Nanobody design against a Bacillaceae family 2 glycosyltransferase

Target, a glycosyltransferase family 2 protein from Bacillaceae: MISVITCTNRPHMMKQIFKNYSSQKLKNKELILILNNDTMDIKKWQKAAKKHPNVSVYQLPERLSVSECKNFAVKQSNYRYIAKFDDDDYYAPPYLTAVWKAFRSQKKADIVGKGSIYVYFEKENCLGLLGSKAENGFTPRVADSTLAFKKDIFPYVRFTNMKVGSDKRFQMDARAKGFAIYSTNRYNHAAIRGANAHTWHIKDDQLMGICTETIYTKDYKAIVTKFNR

Starting nanobody, numbered sequentially along the chain: DVQLVESGGGSVQAGGSLRLSCAASGRITDFNIMAWFRQAPGKEREFVVAISVERGKTSYADSVKGRFTISVDNAKDTVYLQMNSLKPEDTAVYYCAAFDWDTTVSGLDFYWGLGTQVTVSS

Co-folded model of the target and the binder:
Amino acid sequence: MISVITCTNRPHMMKQIFKNYSSQKLKNKELILILNNDTMDIKKWQKAAKKHPNVSVYQLPERLSVSECKNFAVKQSNYRYIAKFDDDDYYAPPYLTAVWKAFRSQKKADIVGKGSIYVYFEKENCLGLLGSKAENGFTPRVADSTLAFKKDIFPYVRFTNMKVGSDKRFQMDARAKGFAIYSTNRYNHAAIRGANAHTWHIKDDQLMGICTETIYTKDYKAIVTKFNR
Amino acid sequence: DVQLVESGGGSVQAGGSLRLSCAASGRITDFNIMAWFRQAPGKEREFVVAISVERGKTSYADSVKGRFTISVDNAKDTVYLQMNSLKPEDTAVYYCAAFDWDTTVSGLDFYWGLGTQVTVSS
């Protein structure tokens, strides 16, 4: 039913990528996994992939952009619906089931995702809510890490080769073509914010200050995960 | 593809006020987070303030809290920084920034304006 696409250039993310995919309650799924780093050992990844159902592993030159890798992954997909999994986020077991239900119930939706997302600040043990107020409704945009779409739109809308914001541009181009974007609820996904080294970036305490509904917890998965929602 | 253009900089004596503007070529609601940073000569760029555009929640650096106020005009796709009780240490180039919430969590690059100079003399 759903083709999951994941692009990664980080060799150490293997365990998390396969766990996010294999923990999904949805049965009829596949994973199209793109290794975008010339130093990654494709044989090691292919061996690990054999432990999981319906996984296809490809390696592309590291000079190719993430957008080029995503476009390639969509071309390799076999199902009518595409869901993008980022290699460093959390996707709870009901996540793909909720995406599938959203496409079934909202037939006008060409793109599905989340307008409001949980962010987990690992160092602070803090879960916050960020993004727009959109939940359970049509919206101009959803979070890039929660992007899912009908493959049928792909002849009209592709990921543009950009340094920053290719998923935002994808959604803008889709709206310009008259395609509709639907936000589900806030649950079953969390973006994970680890330690960042750059002093000119917004720091955790600054970003937490603009989050709403903050909760201090060591077990964010229990809060984020909601079955049948 | 998105351009941010700051204006309203200039010279002012200590204790004075300035209002900076940041005009976006696209919709500011598409980013969710707007911010001001500043850079004094020989120093790294430092955080001043951020706002969650649709939620209205703000976060200020301690050094400006109570003196600076961020606001948003969604109709004009413009962000403002009202700077009151200015001090010589506020002298810097002020940059407007726009963040995608997903890229901000990842620590990836922002969309940056060209900057506007603020000079506060004793």

All structures and binding effects here are predictions from modelled interfaces, not measurements.

1. The binder bearing serine in place of Arg55, leucine in place of Ser59 and glutamate in place of Asp100 is predicted to fall far short of the starting design. In CDR2, Arg55 hydrogen-bonds to target Ser116, Thr212 and the Gly131–Ser132 backbone, which the short serine cannot maintain. Leu59 trades a hydrogen bond for packing, Glu100 keeps the salt bridge to target Arg141, and the pose moves. The start remains the working design.

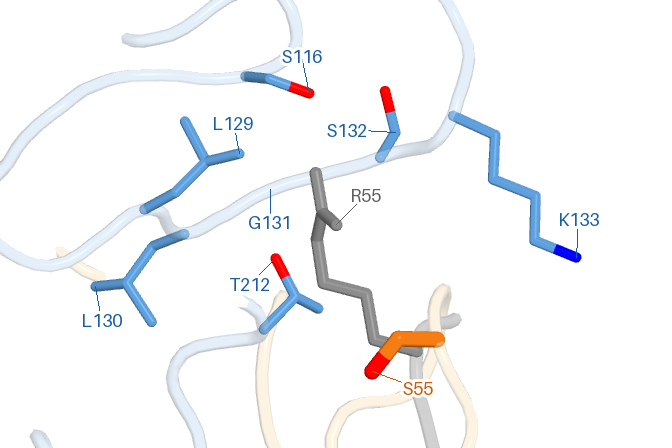
Serine in place of binder Arg55 near target Ser116, Ser132 and Thr212, with the old side chain gray, the new one orange and target residues blue. Only one of the repeated predictions is pictured each time, with dashes for its possible hydrogen bonds; only those that persist from model to model count as bonds in the text.

2. Should methionine in place of Thr58, phenylalanine in place of Asp109 and isoleucine in place of Phe110 be adopted, the target is expected to be held about equally tightly. Position 58 stays peripheral. In CDR3, Phe109 settles against target Val164 while Ile110 gives up packing on target His201 and Ile202, so gain and loss may cancel. The edits are dropped.

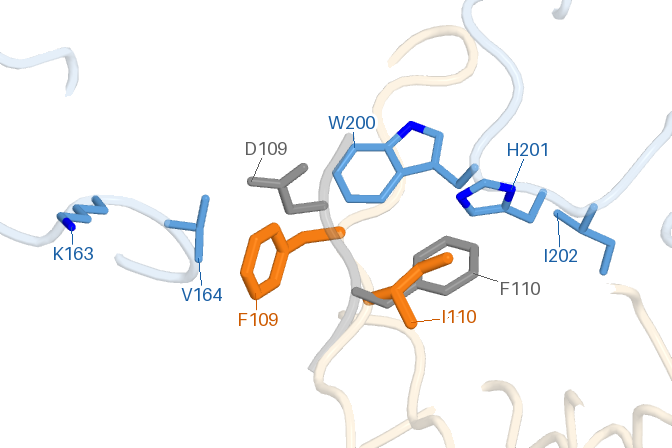
Binder Phe109 and Ile110 near target Val164, Trp200, His201 and Ile202.

3. Combining valine in place of Asp30, aspartate in place of Ser52 and glycine in place of Ser59 is a large predicted loss for binding. In CDR1, Val30 lies against target Lys168 and Met172 but cannot replace the salt bridge to target Arg175. Asp52 finds no steady partner, and Gly59 lacks the hydroxyl that bonds to the target's Gln206 backbone. The lost polar links probably contribute.

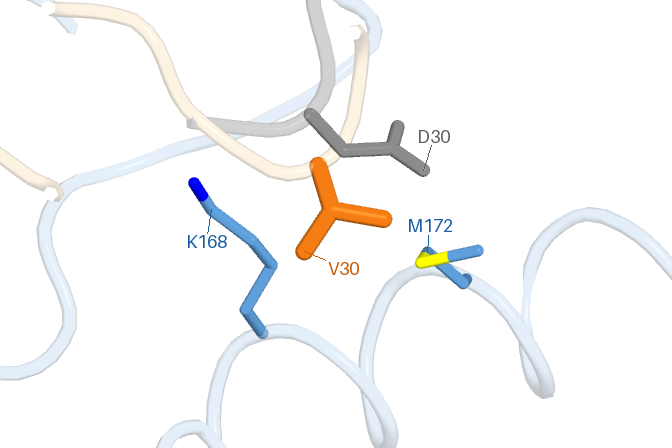
Valine in place of binder Asp30 near target Lys168 and Met172, with the old binder overlaid on the new pose.

4. Following leucine in place of Ile33 and arginine in place of Lys57, the target is predicted to be bound far worse than by the working design. Leu33 still meets target Ile210. Arg57 keeps the positive charge but loses lysine's contact with target Ile210 and its hydrogen bond to the target's Cys211 backbone, suggesting that charge alone is insufficient here.

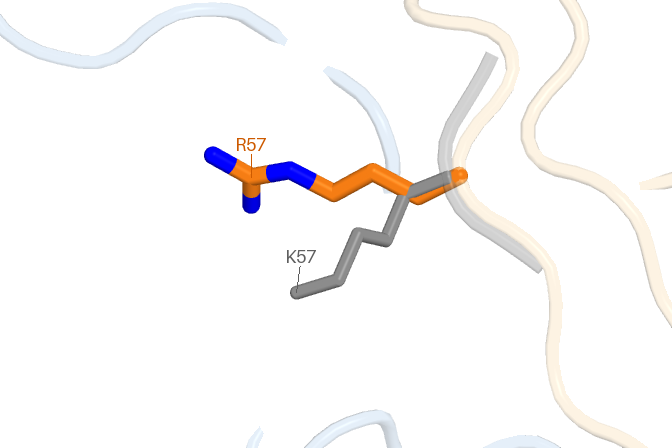
Arginine in place of binder Lys57, with the old binder overlaid on the new pose and no target residue close enough to draw.

5. Within the binder, methionine in place of Ile33 with tyrosine in place of Ser52 decreases predicted affinity. Met33 stays on target Ile210, and Tyr52 reaches target Ser132. The pose shifts, however, pulling framework Phe37 and Phe47 off target His201 and Ile202 and onto other partners. The new side chains may not fit the original arrangement.

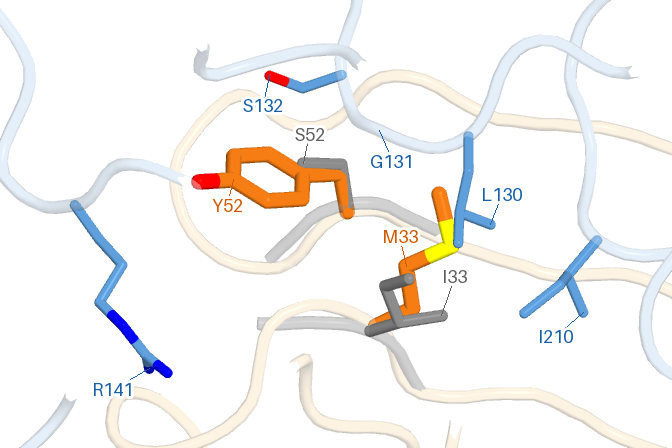
Binder Met33 and Tyr52 near target Ser132 and Ile210, with the old binder overlaid on the new pose.

6. The binder bearing leucine in place of Ser52 and valine in place of Thr104 is predicted to outperform the working design. Both old residues only graze the target. Leu52 now rests against target Ser132, while Val104 in CDR3 meets target Leu207 and hydrogen-bonds through its backbone to target Arg193. Swapping threonine's hydroxyl for a methyl plausibly suits the nonpolar neighbour, though neither edit is tested alone. This becomes the working design.

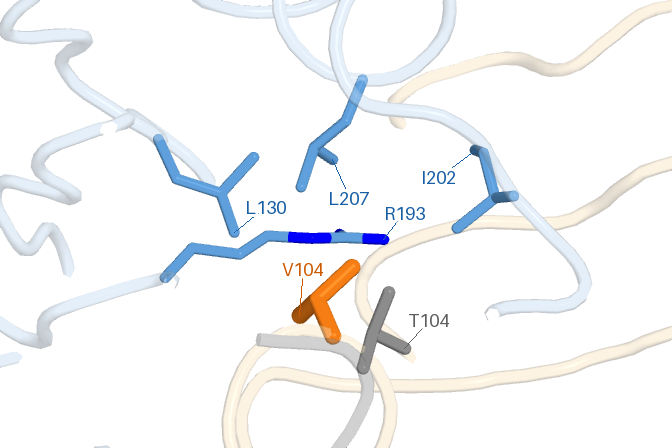
Valine in place of binder Thr104 near target Leu130, Arg193, Ile202 and Leu207.

7. Should asparagine in place of Lys57 and tryptophan in place of Val104 be adopted, the target is expected to be held more weakly. Trp104 spreads across target Val119, Leu130, Trp200 and Leu207 but loses the backbone bond to target Arg193. Asn57 touches target Ile210 and Thr212 without bonding to target Cys211. Wider packing apparently fails to repay the lost hydrogen bonds.

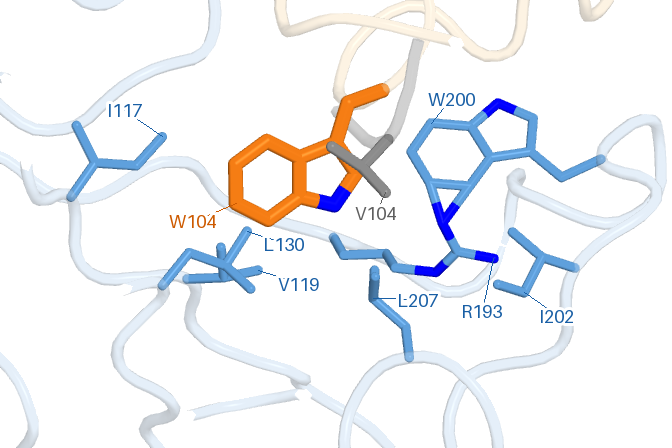
Tryptophan in place of binder Val104 among target Val119, Leu130, Trp200 and Leu207.

8. Introducing methionine in place of Phe31, isoleucine in place of Leu52 and proline in place of Lys57 is a large predicted loss for binding. Met31 and Ile52 both contact target Ser132, but Pro57 lets go of target Ile210 and Cys211, and the binder repositions. Proline lacks lysine's reach and constrains the backbone, either of which could unsettle CDR2.

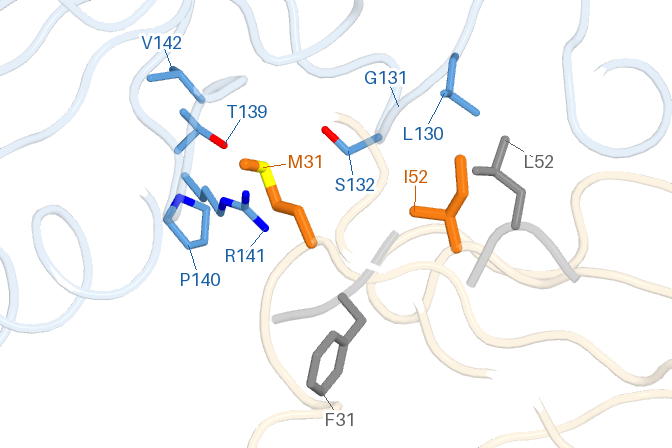
Binder Met31 and Ile52 near target Gly131, Ser132 and Arg141.

9. Following serine in place of Asn32 and glutamine in place of Asp100, the target is predicted to be bound worse than by the working design. Ser32 loses asparagine's contact with target Ser132. Gln100 touches target Lys168 but reduces the salt bridge with target Arg141 to a hydrogen bond. Binder contacts with target Lys133 also lapse, so the missing charge may be only part of the cost.

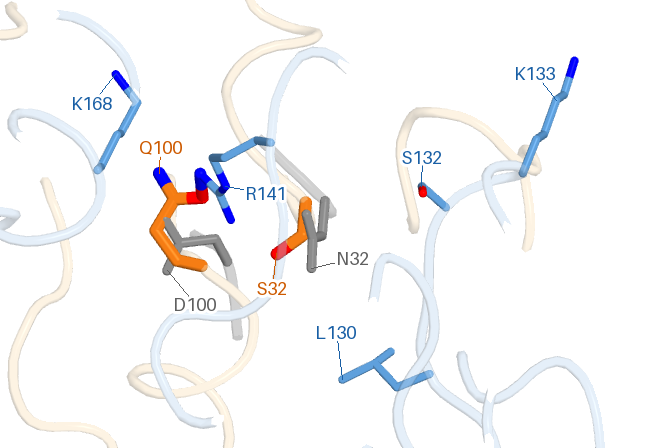
Binder Ser32 and Gln100 near target Ser132, Arg141 and Lys168.

10. Within the binder, leucine in place of Asn32, phenylalanine in place of Trp101 and lysine in place of Ser106 together increase predicted affinity. Leu32 moves onto target Leu130 and Gly131. Phe101 covers less than tryptophan but keeps the nonpolar patch of target Ile117, Leu130 and Ala143. Where Ser106 only brushes the target, Lys106 forms salt bridges with target Asp88 and Asp89 and bonds to the target's Ile192 backbone. This charge pairing is a plausible contributor, although it is not isolated. All three edits join the working design.

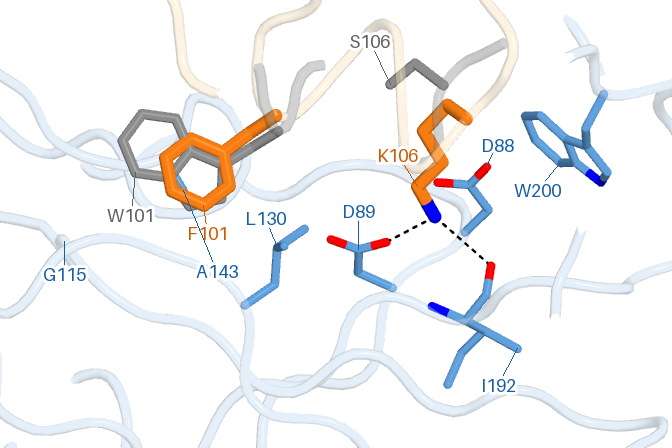
Binder Phe101 and Lys106 near target Asp88, Asp89, Leu130, Ala143 and Ile192.

11. The binder bearing tyrosine in place of Phe31, glycine in place of Ala50 and tyrosine in place of Val105 is predicted to underperform the working design. The tyrosines add hydrogen bonds to target Lys168 and Ser145, respectively, but position 105 loses its backbone bond to target Arg193, and Gly50 largely releases target Ile210. Binder Lys106 also parts from target Ile192, suggesting that the larger ring disturbs CDR3.

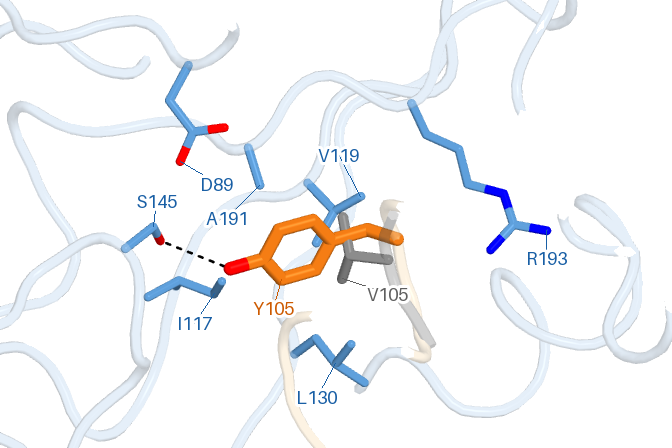
Tyrosine in place of binder Val105 near target Ile117, Val119, Ser145 and Arg193.

12. Should threonine in place of Ile33, tyrosine in place of Ala50 and serine in place of Gly107 be adopted, the target is expected to be held much more weakly. Thr33 leaves target Ile210, and Ser107 remains marginal. Tyr50 still touches that isoleucine, but the pose changes, separating binder Leu52 from it and binder Phe47 and Ser59 from target Gln206. The ring may crowd a space that alanine fits.

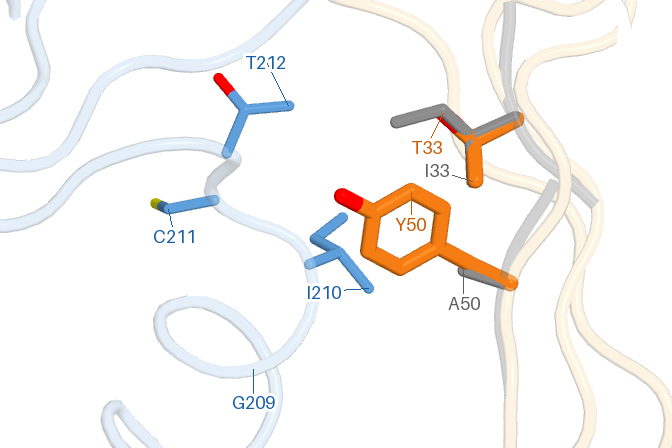
Binder Thr33 and Tyr50 near target Gly209 to Thr212, with the old binder overlaid on the new pose.

13. Pairing alanine in place of Glu54 with tyrosine in place of Arg55 is predicted to be roughly binding-neutral. Ala54 loses a hydrogen bond to target Ser132, while Tyr55 gains one to that residue's backbone and preserves arginine's packing on target Ser132, Lys133 and Thr212. Given the earlier serine, size may matter more than charge at position 55. The working design is unchanged.

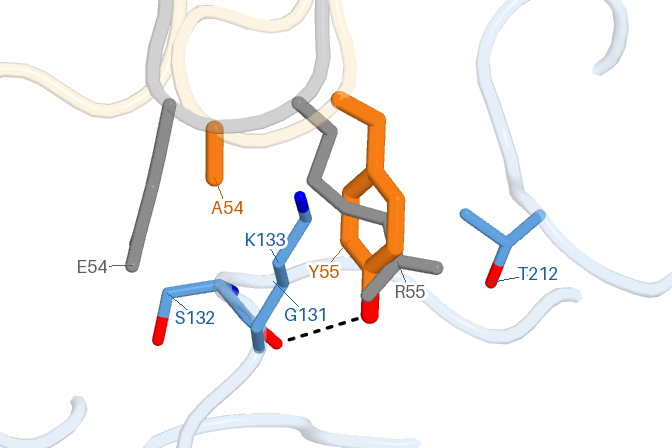
Binder Ala54 and Tyr55 near target Ser132, Lys133 and Thr212.

14. Following leucine in place of Phe101 and aspartate in place of Lys106, the target is predicted to be bound far worse than by the working design. Leu101 retains most of the ring's contacts. Asp106 loses the salt bridges and puts a negative charge beside target Asp88, making the charge reversal the likelier cause.

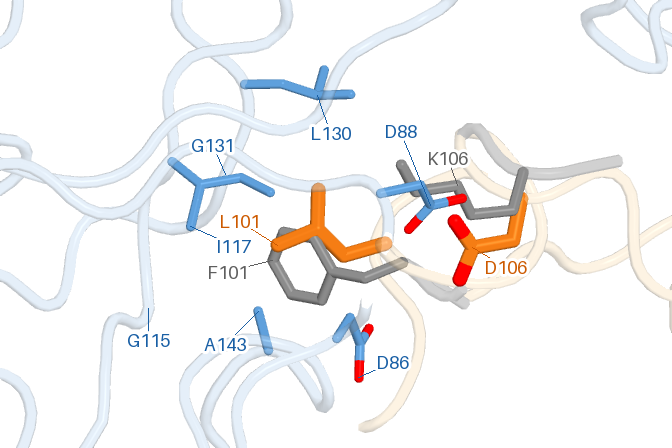
Binder Leu101 and Asp106 near target Asp86, Asp88, Ile117 and Leu130.

15. Within the binder, valine in place of Phe31, serine in place of Ala50 and tyrosine in place of Phe101 together sharply decrease predicted affinity. Val31 and Ser50 loosen from target Lys168 and Ile210, respectively. Tyr101 hydrogen-bonds to the target's Gly115 backbone but leaves target Leu130 and Gly131. Thinner packing at these sites probably outweighs the new bond.

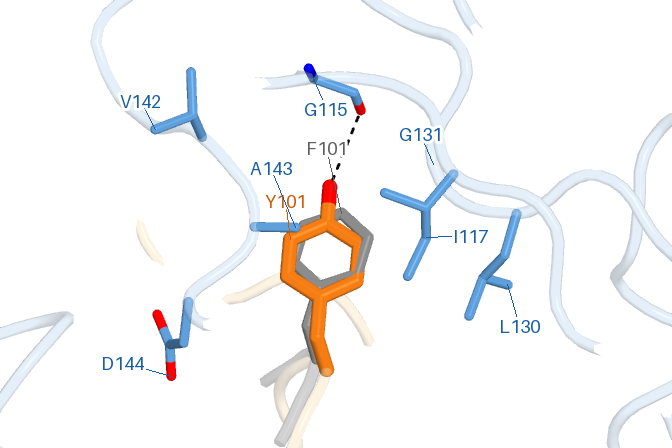
Tyrosine in place of binder Phe101 near target Gly115, Ile117, Leu130 and Ala143.

16. The binder bearing tryptophan in place of Asp30, alanine in place of Val105 and tyrosine in place of Lys106 is predicted to underperform the working design by a wide margin. Trp30 lies along the target's Lys168–Arg175 helix without the salt bridge. Ala105 loses its hold on target Val119 and Arg193. Tyr106 hydrogen-bonds to target Asp86 and Asp89, but a neutral hydroxyl is probably a poor substitute for lysine's charge.

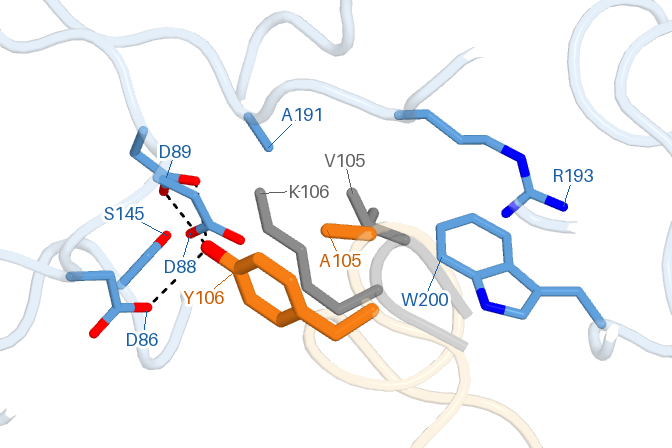
Binder Ala105 and Tyr106 near target Asp86, Asp88, Asp89 and Arg193.

17. Should proline in place of Glu54, leucine in place of Phe99 and tyrosine in place of Gly107 be adopted, the target is expected to be held more weakly. Pro54 drops the hydrogen bond to target Ser132, and Leu99 scarcely reaches target Ile202. Tyr107 gains contacts with target Arg193, Gly194, Ala197 and Trp200, but binder Ala50 and Leu52 slip off target Ile210. The contacts do not single out a cause.

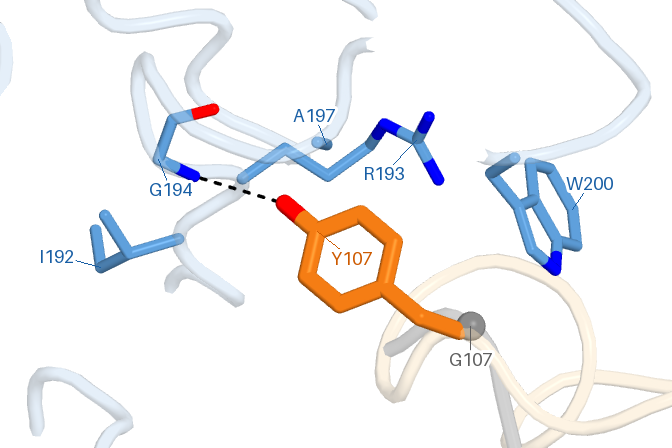
Tyrosine in place of binder Gly107 near target Arg193, Gly194, Ala197 and Trp200.

The best design overall is candidate 10, which carries Leu32, Leu52, Phe101, Val104 and Lys106. It is predicted to bind far better than the start, with a confidently modelled interface.

Final nanobody: DVQLVESGGGSVQAGGSLRLSCAASGRITDFLIMAWFRQAPGKEREFVVAILVERGKTSYADSVKGRFTISVDNAKDTVYLQMNSLKPEDTAVYYCAAFDFDTVVKGLDFYWGLGTQVTVSS

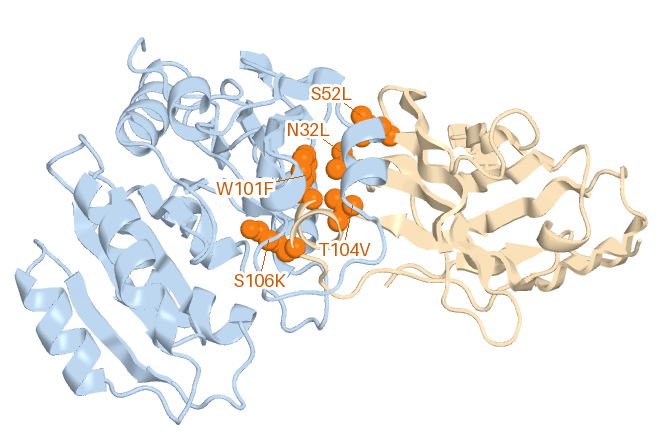
The final complex, with the target pale blue, the binder pale orange and side chains that differ from the start as orange spheres.

For this target, the predictions favor matched charges around modest nonpolar packing, though every edit is tested in combination. They prefer lysine at binder position 106 facing target Asp88 and Asp89, and acidic residues at positions 30 and 100 facing target Arg175 and Arg141. In CDR3, they favor Phe101 on target Ile117, Leu130 and Ala143, Phe99 on target Ile202, and compact valines at 104 and 105, whose backbones bond to target Arg193.

They also favor binder Phe31 on target Lys168, Leu32 on target Leu130, a large side chain at 55, and Ile33, Ala50, Leu52, Lys57 and Ser59 gathered around target Ile210. Binder framework residues Phe37, Phe47 and Trp112 cover the target's His201–Gln206 stretch. The predictions discourage removing or reversing the paired charges, replacing binder Ile33 or Lys57 even with similar residues, and putting bulky rings at binder positions 50, 52, 104 or 105, where extra bulk comes with lost contacts.